# Mutating an antibody Fv against a Bacteroidales zinc finger

Target sequence: MTTTFENSKGYKVLTLSAAEIKVWVRAKVCDRCGRKISSSGFYVGAVNLMYCPDCYEEWHATAPEKQELQCPRENSHLAKANEYIAEGLSDIKSTKK

Starting Fv: VH: EVQLVQSGPELKKPGASVKVSCKASGYDFTDYYINWVRQAPGQGLEWMGWIDTDDGELTYADDFKGRFVFSLDTSVSTAYLQISSLKAEDTAVYYCERFLGPENWGQGTLVTVSS VL: DIQVTQSPSSLSASVGDRVTITCITSTDPFFGVNWYQQKPGKVPKLLISGDFFLQPGVPSRFSGSGSGTDFTLTISSLQPEDVATYYCLQFEGFSQTFGQGTKVEIK

Structure prediction before any mutation:
């Protein structure tokens, strides 16, 4: 189950489970380091990027406070990401035999 | 040390086939995708596609659907690019790359197609 | 259908100059853009990932910026070893697209 939270710098983040990563519409890799993501992933709506846990921590440590940036697409990115995940999970249930 | 070592240069006639190998060492081969990238002489980089080294799932760029086939032999940590029905326009350096992370490009394989 | 256009296609500058290379994408990229350097006769090298993360070992004079469809690679003080062709790379859905490259030379 995806969980959306707001991190300490104000960014909205989706945490993806292993099952949700399997249905992620893009390749199952960290957008920063290219390592395959299998157990957990962090999608950051403001930047529209998927991170592995280590890269998320590095990004979070160096990112500016959100109020110092304009993030006009954050909510639309999160909505689209959730839509892709929900569609992917539905497709697995409908095709699994 | 992470390395991607490609097979040597190939000189082929039109209509022939070629198989380029890319042997990985120094890391867990199934942890990263392998990209294939083409560079014709004097030209820019062209993404050809990538392969999931764990289950073999493929994505080909539109211009490379058909005569270009990616494959793996995970028992020897090796990715392959096979090109069939070679044309003169296939003359290029072909790179394999461990996608993103610490820089890991193969040295490139020059394939020359001429009659 | 994704097009990635770099500008300029080539440039010549003096050591110490600030150099700016732009990458314009035909759609808003899902992953942002990566920046690669290819020195003459060498294999390409990743400089900056899509989150503007400078790769280990890359000099701090390199930086990336941008949003939407406009992205910039900046070299704050050009050095002789920076002579290369620079490429941006966009992810779009399940595919990748390189820009045509920008050749940087010293006057």
């Amino acid at each position: 189950m995806t969980t959306t939270f707001e991190n300490s710098k104000g960014y909205k983040v989706l945490t993806l489970s292993a099952a949700e990563i399997k249905v992620w519409v893009r390749a199952k890799v960290c957008d920063r380091c290219g390592r395959k993501i299998s157990s957990s992933g962090f999608y950051v709506g403001a930047v529209n990027l998927m991170y592995c846990p280590d890269c998320y921590e590095e990004w979070h440590a160096t990112a500016p406070e959100k109020q110092e940036l304009q993030c006009p697409r954050e909510n639309s990115h999160l909505a689209k990401a959730n839509e892709y995940i929900a569609e992917g999970l539905s497709d697995i249930k409908s095709t699994k035999k | 040390e992470v390395q991607l070592v490609q097979s040597g240069p190939e000189l082929k006639k039109p209509g022939a086939s070629v198989k380029v190998s890319c042997k990985a060492s120094g890391y867990d081969f199934t942890d990263y995708y392998i990209n294939w990238v083409r560079q014709a002489p004097g030209q820019g980089l062209e993404w050809m596609g990538w392969i999931d080294t764990d289950d073999g799932e493929l994505t080909y760029a539109d211009d490379f659907k058909g005569r270009f086939v990616f494959s793996l032999d995970t028992s020897v940590s090796t990715a392959y690019l096979q090109i069939s029905s070679l044309k003169a326009e296939d003359t290029a350096v072909y790179y394999c790359e461990r996608f993103l992370g610490p820089e890991n490009w193969g040295q490139g394989t020059l394939v020359t197609v001429s009659s | 259908d994704i097009q990635v256009t770099q500008s300029p296609s080539s440039l010549s500058a003096s050591v110490g100059d600030r150099v700016t290379i732009t990458c314009i994408t035909s759609t808003d990229p899902f992953f942002g853009v990566n920046w690669y350097q290819q020195k003459p006769g060498k294999v390409p090298k990743l400089l900056i990932s899509g989150d503007f993360f400078l790769q280990p070992g890359v000099p701090s004079r390199f930086s990336g910026s941008g949003s939407g469809t406009d992205f910039t690679l900046t070299i704050s003080s050009l050095q002789p070893e920076d002579v290369a062709t620079y490429y941006c790379l966009q992810f779009e859905g399940f595919s990748q697209t390189f820009g045509q490259g920008t050749k940087v030379e010293i006057k």

The target was a Bacteroidales zinc finger of the kind found in FPG and IleRS, possibly one domain of a larger protein. The site comprised a lysine- and arginine-rich loop from Trp24 to Lys36, strand residues including Tyr43, Asn48 and Leu49, and a helical surface from Arg73 to Tyr84. All structures and binding changes were computed, and none was measured at the bench.

Numbering ran sequentially along each chain, without an antibody numbering scheme. Each variant was built on the reference, the best design up to that point, and compared with it.

## 1. Heavy-chain p.Asp52Gly and light-chain p.Phe53Leu

Heavy-chain Asp52 formed a salt bridge with target Lys36, and light-chain Phe53 packed against target Arg32. One would expect this variant to bind about as tightly as the reference, so it was not kept.

Gly52 only grazed target Lys36, and Leu53 only grazed target Asp31. Heavy-chain Asp54 took up a salt bridge to that lysine, which suggested that a neighboring carboxylate could cover for the missing one.

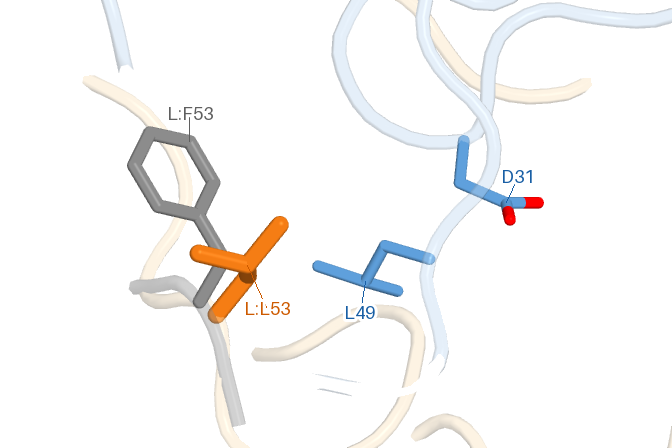
Light-chain p.Phe53Leu near target Asp31 and Leu49, with the old binder laid onto the new pose, the old side chain gray, the new one orange and target residues blue. In every panel, a dashed line is a polar contact in that particular model; the discussion ignores those that don't recur across predictions.

## 2. Heavy-chain p.Asp31Pro, p.Tyr33Lys and p.Asp54Ala

Heavy-chain Asp31 made a salt bridge with target Arg35 and a backbone-to-backbone hydrogen bond with Lys36. Tyr33 lay against target Val29 and Lys36, and Asp54 brushed the same lysine. These mutations were expected to weaken binding and were discarded.

The variant could not be placed reliably on the target. Removing acids and adding a lysine opposite a basic loop plausibly hurt, as might proline's lack of an amide hydrogen, but the effects could not be separated.

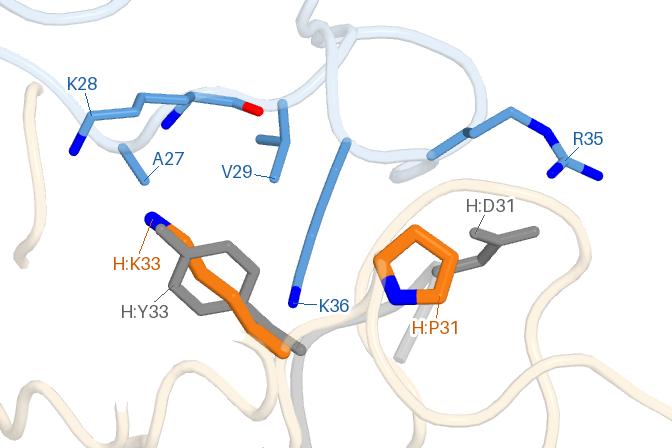
Heavy-chain p.Asp31Pro and p.Tyr33Lys laid onto the earlier design's pose, near target Val29, Arg35 and Lys36.

## 3. Heavy-chain p.Tyr33Asn

The ring of heavy-chain Tyr33 rested on target Val29 and Lys36. After p.Tyr33Asn, the binder showed a predicted gain in affinity and became the reference.

Asn33 hydrogen-bonded to target Lys36, while heavy-chain Asp52 and Asp55 gained salt bridges to target Lys28. A small, neutral hydrogen-bond acceptor apparently suited the lysine better than a bulky ring, and may have let the nearby acids approach the loop.

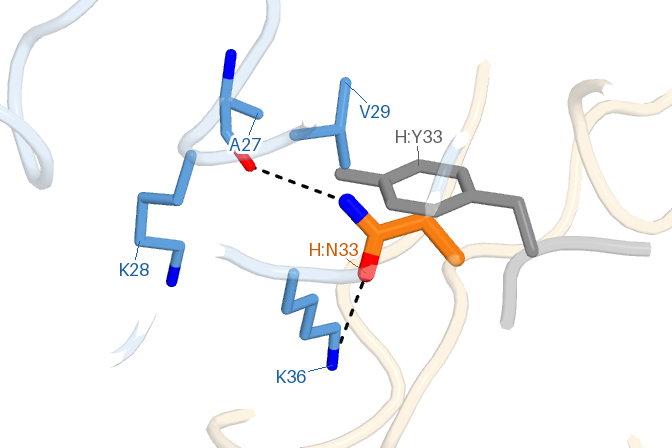
Heavy-chain p.Tyr33Asn beside target Lys28, Val29 and Lys36.

## 4. Heavy-chain p.Asn33Arg with light-chain p.Asp28Val and p.Glu92Ile

Heavy-chain Asn33 held its hydrogen bond to target Lys36. Light-chain Asp28 formed a salt bridge with target Arg73, and Glu92 lightly touched target Tyr84. This variant's computed affinity was far lower than that of the reference, which stayed in place.

No dependable pose emerged. As in variant 2, a cation was placed at heavy-chain position 33 while acids were removed elsewhere. Poorer charge matching was a likely cause, though no single mutation could be blamed.

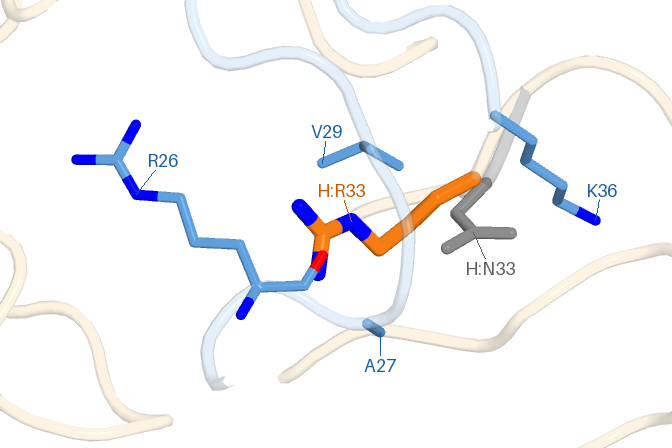
Heavy-chain p.Asn33Arg laid onto the earlier design's pose, near target Arg26, Val29 and Lys36.

## 5. Heavy-chain p.Asp52Pro and p.Glu57Lys with light-chain p.Phe30Tyr

Heavy-chain Asp52 bridged target Lys28 and Lys36, and Glu57 sat at the edge of Lys28. Light-chain Phe30 nestled among target Trp24, Val25, Tyr43, Lys80, Ala81 and Tyr84, with a backbone hydrogen bond to Asn48. One would expect this variant to bind more weakly than the reference, and it was dropped.

Its pose was too uncertain to read contacts from. Losing Asp52 had been tolerated in variant 1, so suspicion fell on proline's rigidity, the charge reversal near target Lys28, or a hydroxyl entering a largely hydrophobic pocket.

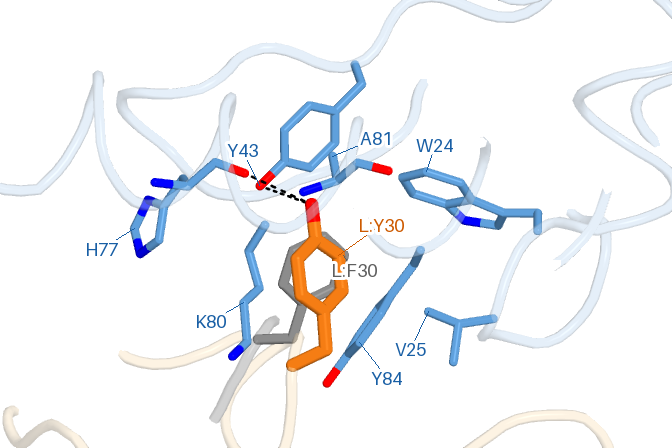
Light-chain p.Phe30Tyr among target Trp24, Tyr43, Lys80, Ala81 and Tyr84.

## 6. Heavy-chain p.Pro102Ser and light-chain p.Phe31Asn

Heavy-chain Pro102 had no persistent target contact, whereas light-chain Phe31 packed against target Trp24, Val25, Arg26, Asp31 and Leu49. The pair was expected to improve binding, and both mutations entered the reference.

Light-chain Asn31 lay against target Asp31 and hydrogen-bonded to it, although the heavy-chain salt bridges to target Lys28 disappeared. An amide may have suited that carboxylate better than a phenyl ring did. Ser102 made no steady contact, but an indirect effect on its loop remained possible.

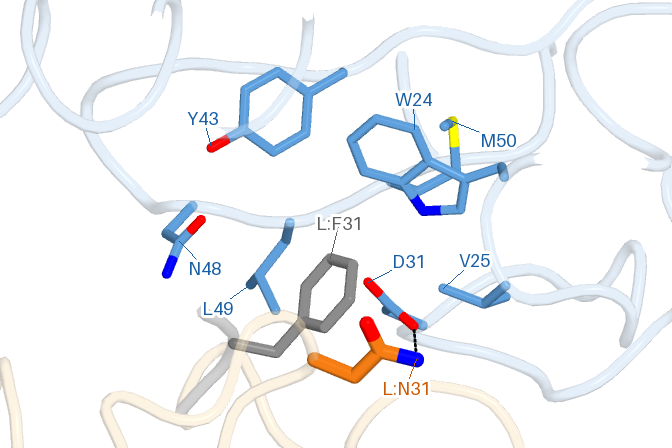
Light-chain p.Phe31Asn near target Trp24, Asp31, Asn48 and Leu49.

## 7. Heavy-chain p.Phe99Gln and p.Gly101Glu

Heavy-chain Phe99 packed on target Val29, and Gly101 skimmed target Cys33 and Gly34. After these mutations, the binder showed a predicted loss in affinity, and the reference was retained.

Gln99 left the valine and only brushed target Cys33 and Gly34, while Glu101 pressed against Cys33. Losing hydrophobic cover on the valine, or putting a carboxylate where it had no charged partner, could explain the result.

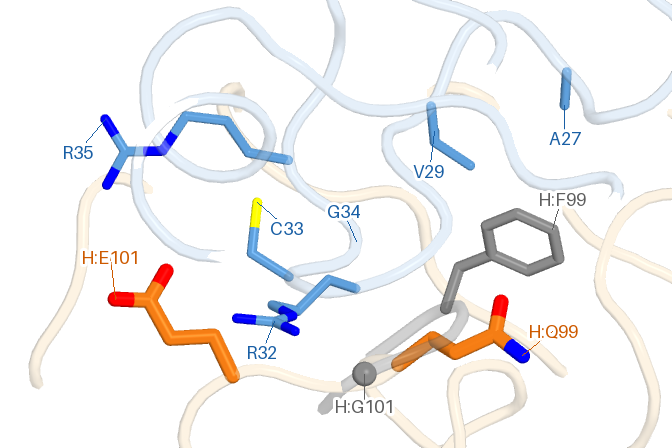
Heavy-chain p.Phe99Gln and p.Gly101Glu near target Val29, Cys33 and Gly34.

## 8. Light-chain p.Pro29Lys and p.Phe94Asp

Light-chain Pro29 made slight contact with target Asn48, and Phe94 lay across target Val25, Arg26 and Ala27. This variant's modelled affinity was about the same as that of the reference, and it was not adopted.

Lys29 grazed target Lys80 and Tyr84, and Asp94 kept only a light touch on the ring's former partners. Light-chain Asn31 lost target Asp31, while Phe30 gained contacts with target Arg26 and Lys80. The ring at position 94 therefore seemed dispensable, or its loss was offset.

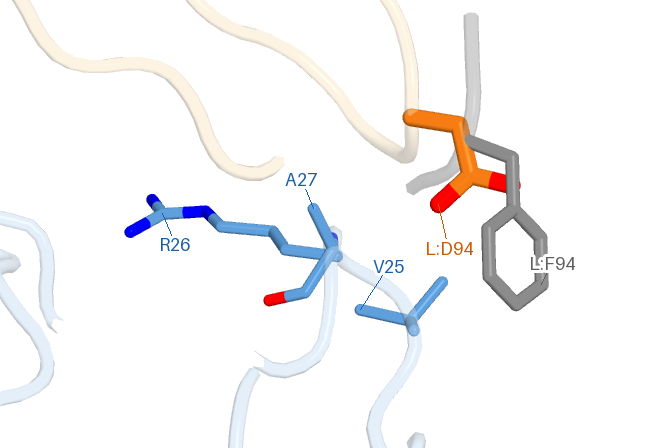
Light-chain p.Phe94Asp beside target Val25, Arg26 and Ala27.

## 9. Heavy-chain p.Tyr32Arg

Heavy-chain Tyr32 packed against target Gly34 and Arg35. One would expect the p.Tyr32Arg variant to bind far more weakly than the reference, so tyrosine stayed.

Arg32 still lay on those residues and added a hydrogen bond to the backbone of target Cys33, but it brought a positive charge close to target Arg35. Loss of the flat aromatic surface, perhaps compounded by repulsion, probably outweighed the new bond.

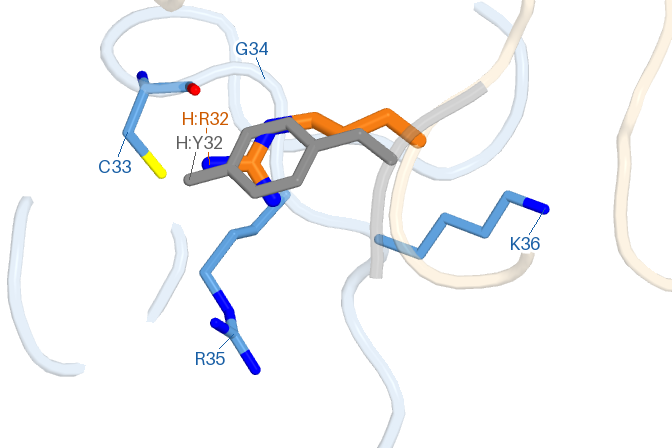
Heavy-chain p.Tyr32Arg beside target Cys33, Gly34 and Arg35.

## 10. Light-chain p.Gly50Tyr and p.Gly93Ile

Light-chain Gly50 and Gly93 made only glancing contact with target Leu49 and Val25, respectively. These mutations were expected to weaken binding sharply, and neither was carried forward.

Tyr50 packed on target Asp31 and Leu49 and hydrogen-bonded to the aspartate, while Ile93 packed on Val25. However, light-chain Asp51 lost its salt bridge to target Arg32, and Asn31 lost its hold on target Asp31. Bulk at either glycine may have displaced neighbors or strained the backbone.

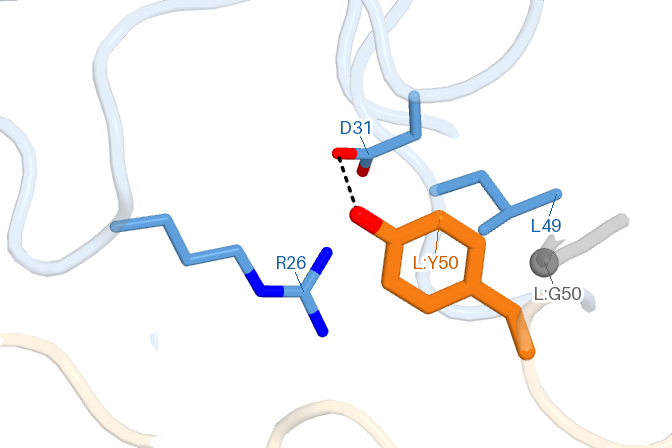
Light-chain p.Gly50Tyr near target Arg26, Asp31 and Leu49.

## 11. Heavy-chain p.Tyr32Gln

Heavy-chain Tyr32, still lying on target Gly34 and Arg35, was replaced with a neutral amide. After p.Tyr32Gln, the binder showed a large predicted loss in affinity, and the reference stood.

No trustworthy pose was obtained. Since glutamine carries no charge, repulsion could not account for both substitutions at this position. The shared cause was more likely the missing ring, which can lie flat against glycine and arginine.

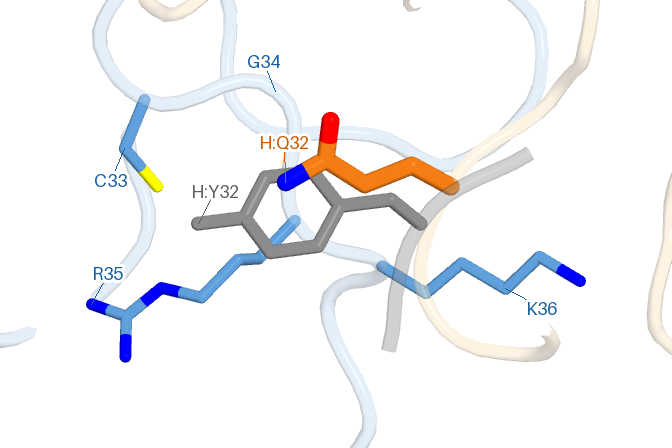
Heavy-chain p.Tyr32Gln near target Gly34, Arg35 and Lys36.

## 12. Light-chain p.Gly32Ile and p.Phe94Arg

Light-chain Gly32 scarcely reached target Leu49, and Phe94 covered target Val25, Arg26 and Ala27. This variant's computed affinity was higher, making it the new reference.

Ile32 packed against target Arg26, Asp31 and Leu49, and light-chain Asn31 traded target Asp31 for a backbone hydrogen bond with Asn48. Arg94 hydrogen-bonded to the backbone of target Trp24 but sat near the like-charged Lys28. Isoleucine filling an empty space was a plausible source of the gain, although it was never tested alone.

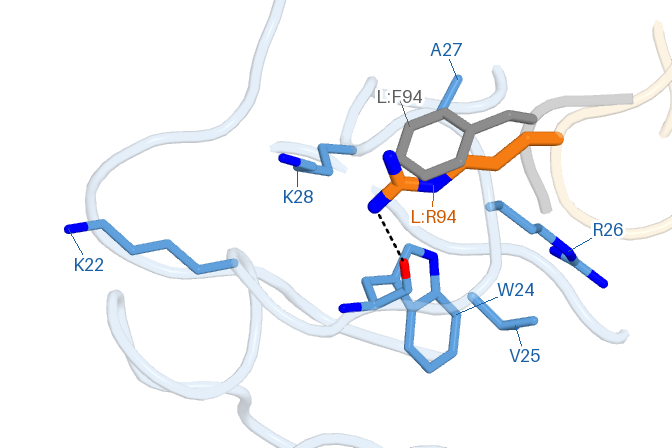
Light-chain p.Phe94Arg near target Trp24, Val25, Arg26 and Lys28.

## 13. Light-chain p.Ser49Asn and p.Gly50Ser

Light-chain Ser49, a framework residue, lightly touched target Asp31, and Gly50 did the same with Leu49. One would expect this variant to bind about as tightly as the reference, which was left unchanged.

Asn49 hydrogen-bonded to the backbone of target Asp31 and Arg32, and Ser50 to that of Asp31. Meanwhile, light-chain Asp51 lost contact with target Leu49 and Tyr51, so gains and losses may have cancelled. Position 50 appeared to tolerate a small side chain.

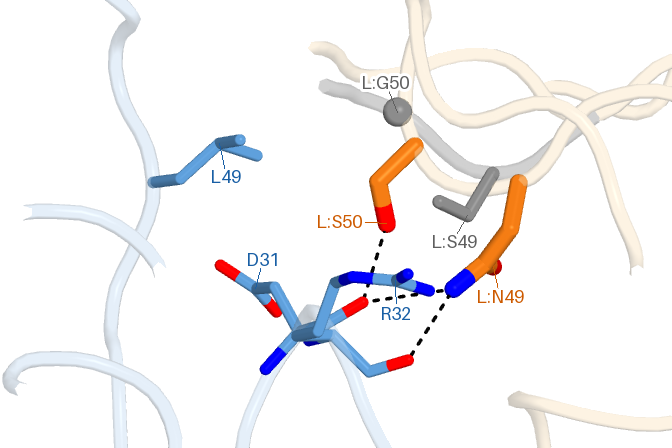
Light-chain p.Ser49Asn and p.Gly50Ser beside target Asp31, Arg32 and Leu49.

## 14. Light-chain p.Ser95Leu

Light-chain Ser95 had no lasting contact with the target. The mutation was expected to leave binding essentially as it was, and was not kept. Leu95 also stayed clear of the target, which probably explained the lack of effect.

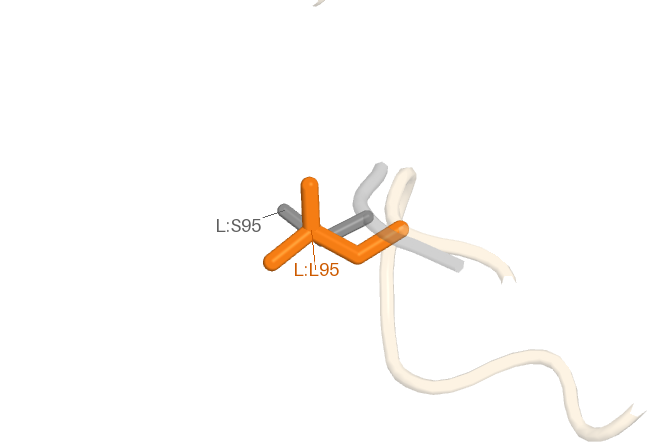
Light-chain p.Ser95Leu, with no target residue close enough to be drawn.

## 15. Light-chain p.Pro29Asp, p.Phe53Arg and p.Glu92Tyr

Light-chain Pro29 brushed target Asn48 and His77, Phe53 packed on target Arg32, and Glu92 had no steady partner. After these mutations, the binder showed a predicted gain in affinity, and all were carried forward.

Asp29 formed a salt bridge with target Arg73 and a backbone hydrogen bond with His77, while light-chain Asp28 gained a salt bridge to target Lys80. Arg53 still packed on target Arg32 despite their like charges, and Tyr92 just reached target Tyr84. Adjacent acids facing the basic helix offered the likeliest explanation, though no mutation was isolated.

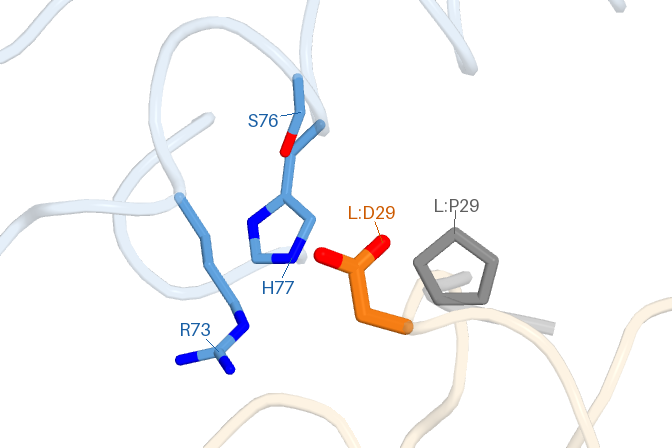
Light-chain p.Pro29Asp beside target Arg73, Ser76 and His77.

## The best design and what the target wanted

Variant 15 was the best overall, with a confidently modelled interface and predicted binding far stronger than that of the starting Fv. It carried heavy-chain p.Tyr33Asn and p.Pro102Ser, plus light-chain p.Pro29Asp, p.Phe31Asn, p.Gly32Ile, p.Phe53Arg, p.Glu92Tyr and p.Phe94Arg.

Final Fv: VH: EVQLVQSGPELKKPGASVKVSCKASGYDFTDYNINWVRQAPGQGLEWMGWIDTDDGELTYADDFKGRFVFSLDTSVSTAYLQISSLKAEDTAVYYCERFLGSENWGQGTLVTVSS VL: DIQVTQSPSSLSASVGDRVTITCITSTDDFNIVNWYQQKPGKVPKLLISGDFRLQPGVPSRFSGSGSGTDFTLTISSLQPEDVATYYCLQFYGRSQTFGQGTKVEIK

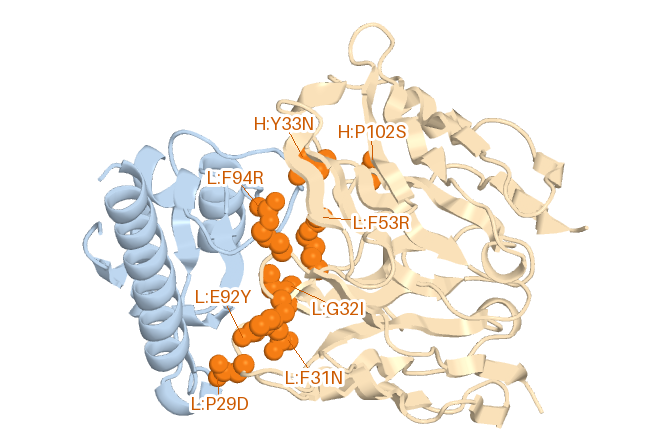
The whole final complex, with the target pale blue, the binder pale orange and side chains that differ from the start as orange spheres.

In the heavy-chain, the predictions favored an aromatic ring at position 32 against target Gly34 and Arg35, and a small neutral amide at 33 for target Lys36. These were the preferences that single mutations established most directly. Around them, heavy-chain Asp31, Asp52 and Glu57 paired with target Arg35, Lys36 and Lys28, respectively, and Leu100 covered target Asp31 through Gly34.

In the light-chain, where the evidence came from combined mutations, the predictions favored acids at 28 and 29 facing target Lys80 and Arg73, a polar residue at 31, and a branched hydrophobe at 32 against target Leu49. The best design also kept light-chain Phe30 in the pocket lined by target Trp24, Tyr43 and Tyr84, and Asp51 paired with target Arg32.

The predictions argued against replacing heavy-chain Tyr32. More tentatively, they disfavored cations at heavy-chain 33 or 57, prolines at heavy-chain 31 or 52, polar replacements at heavy-chain 99 and 101 together, and bulk at light-chain 50 and 93 together. Positive charge was not excluded everywhere, since light-chain Arg53 and Arg94 both sat near target cations in the best design.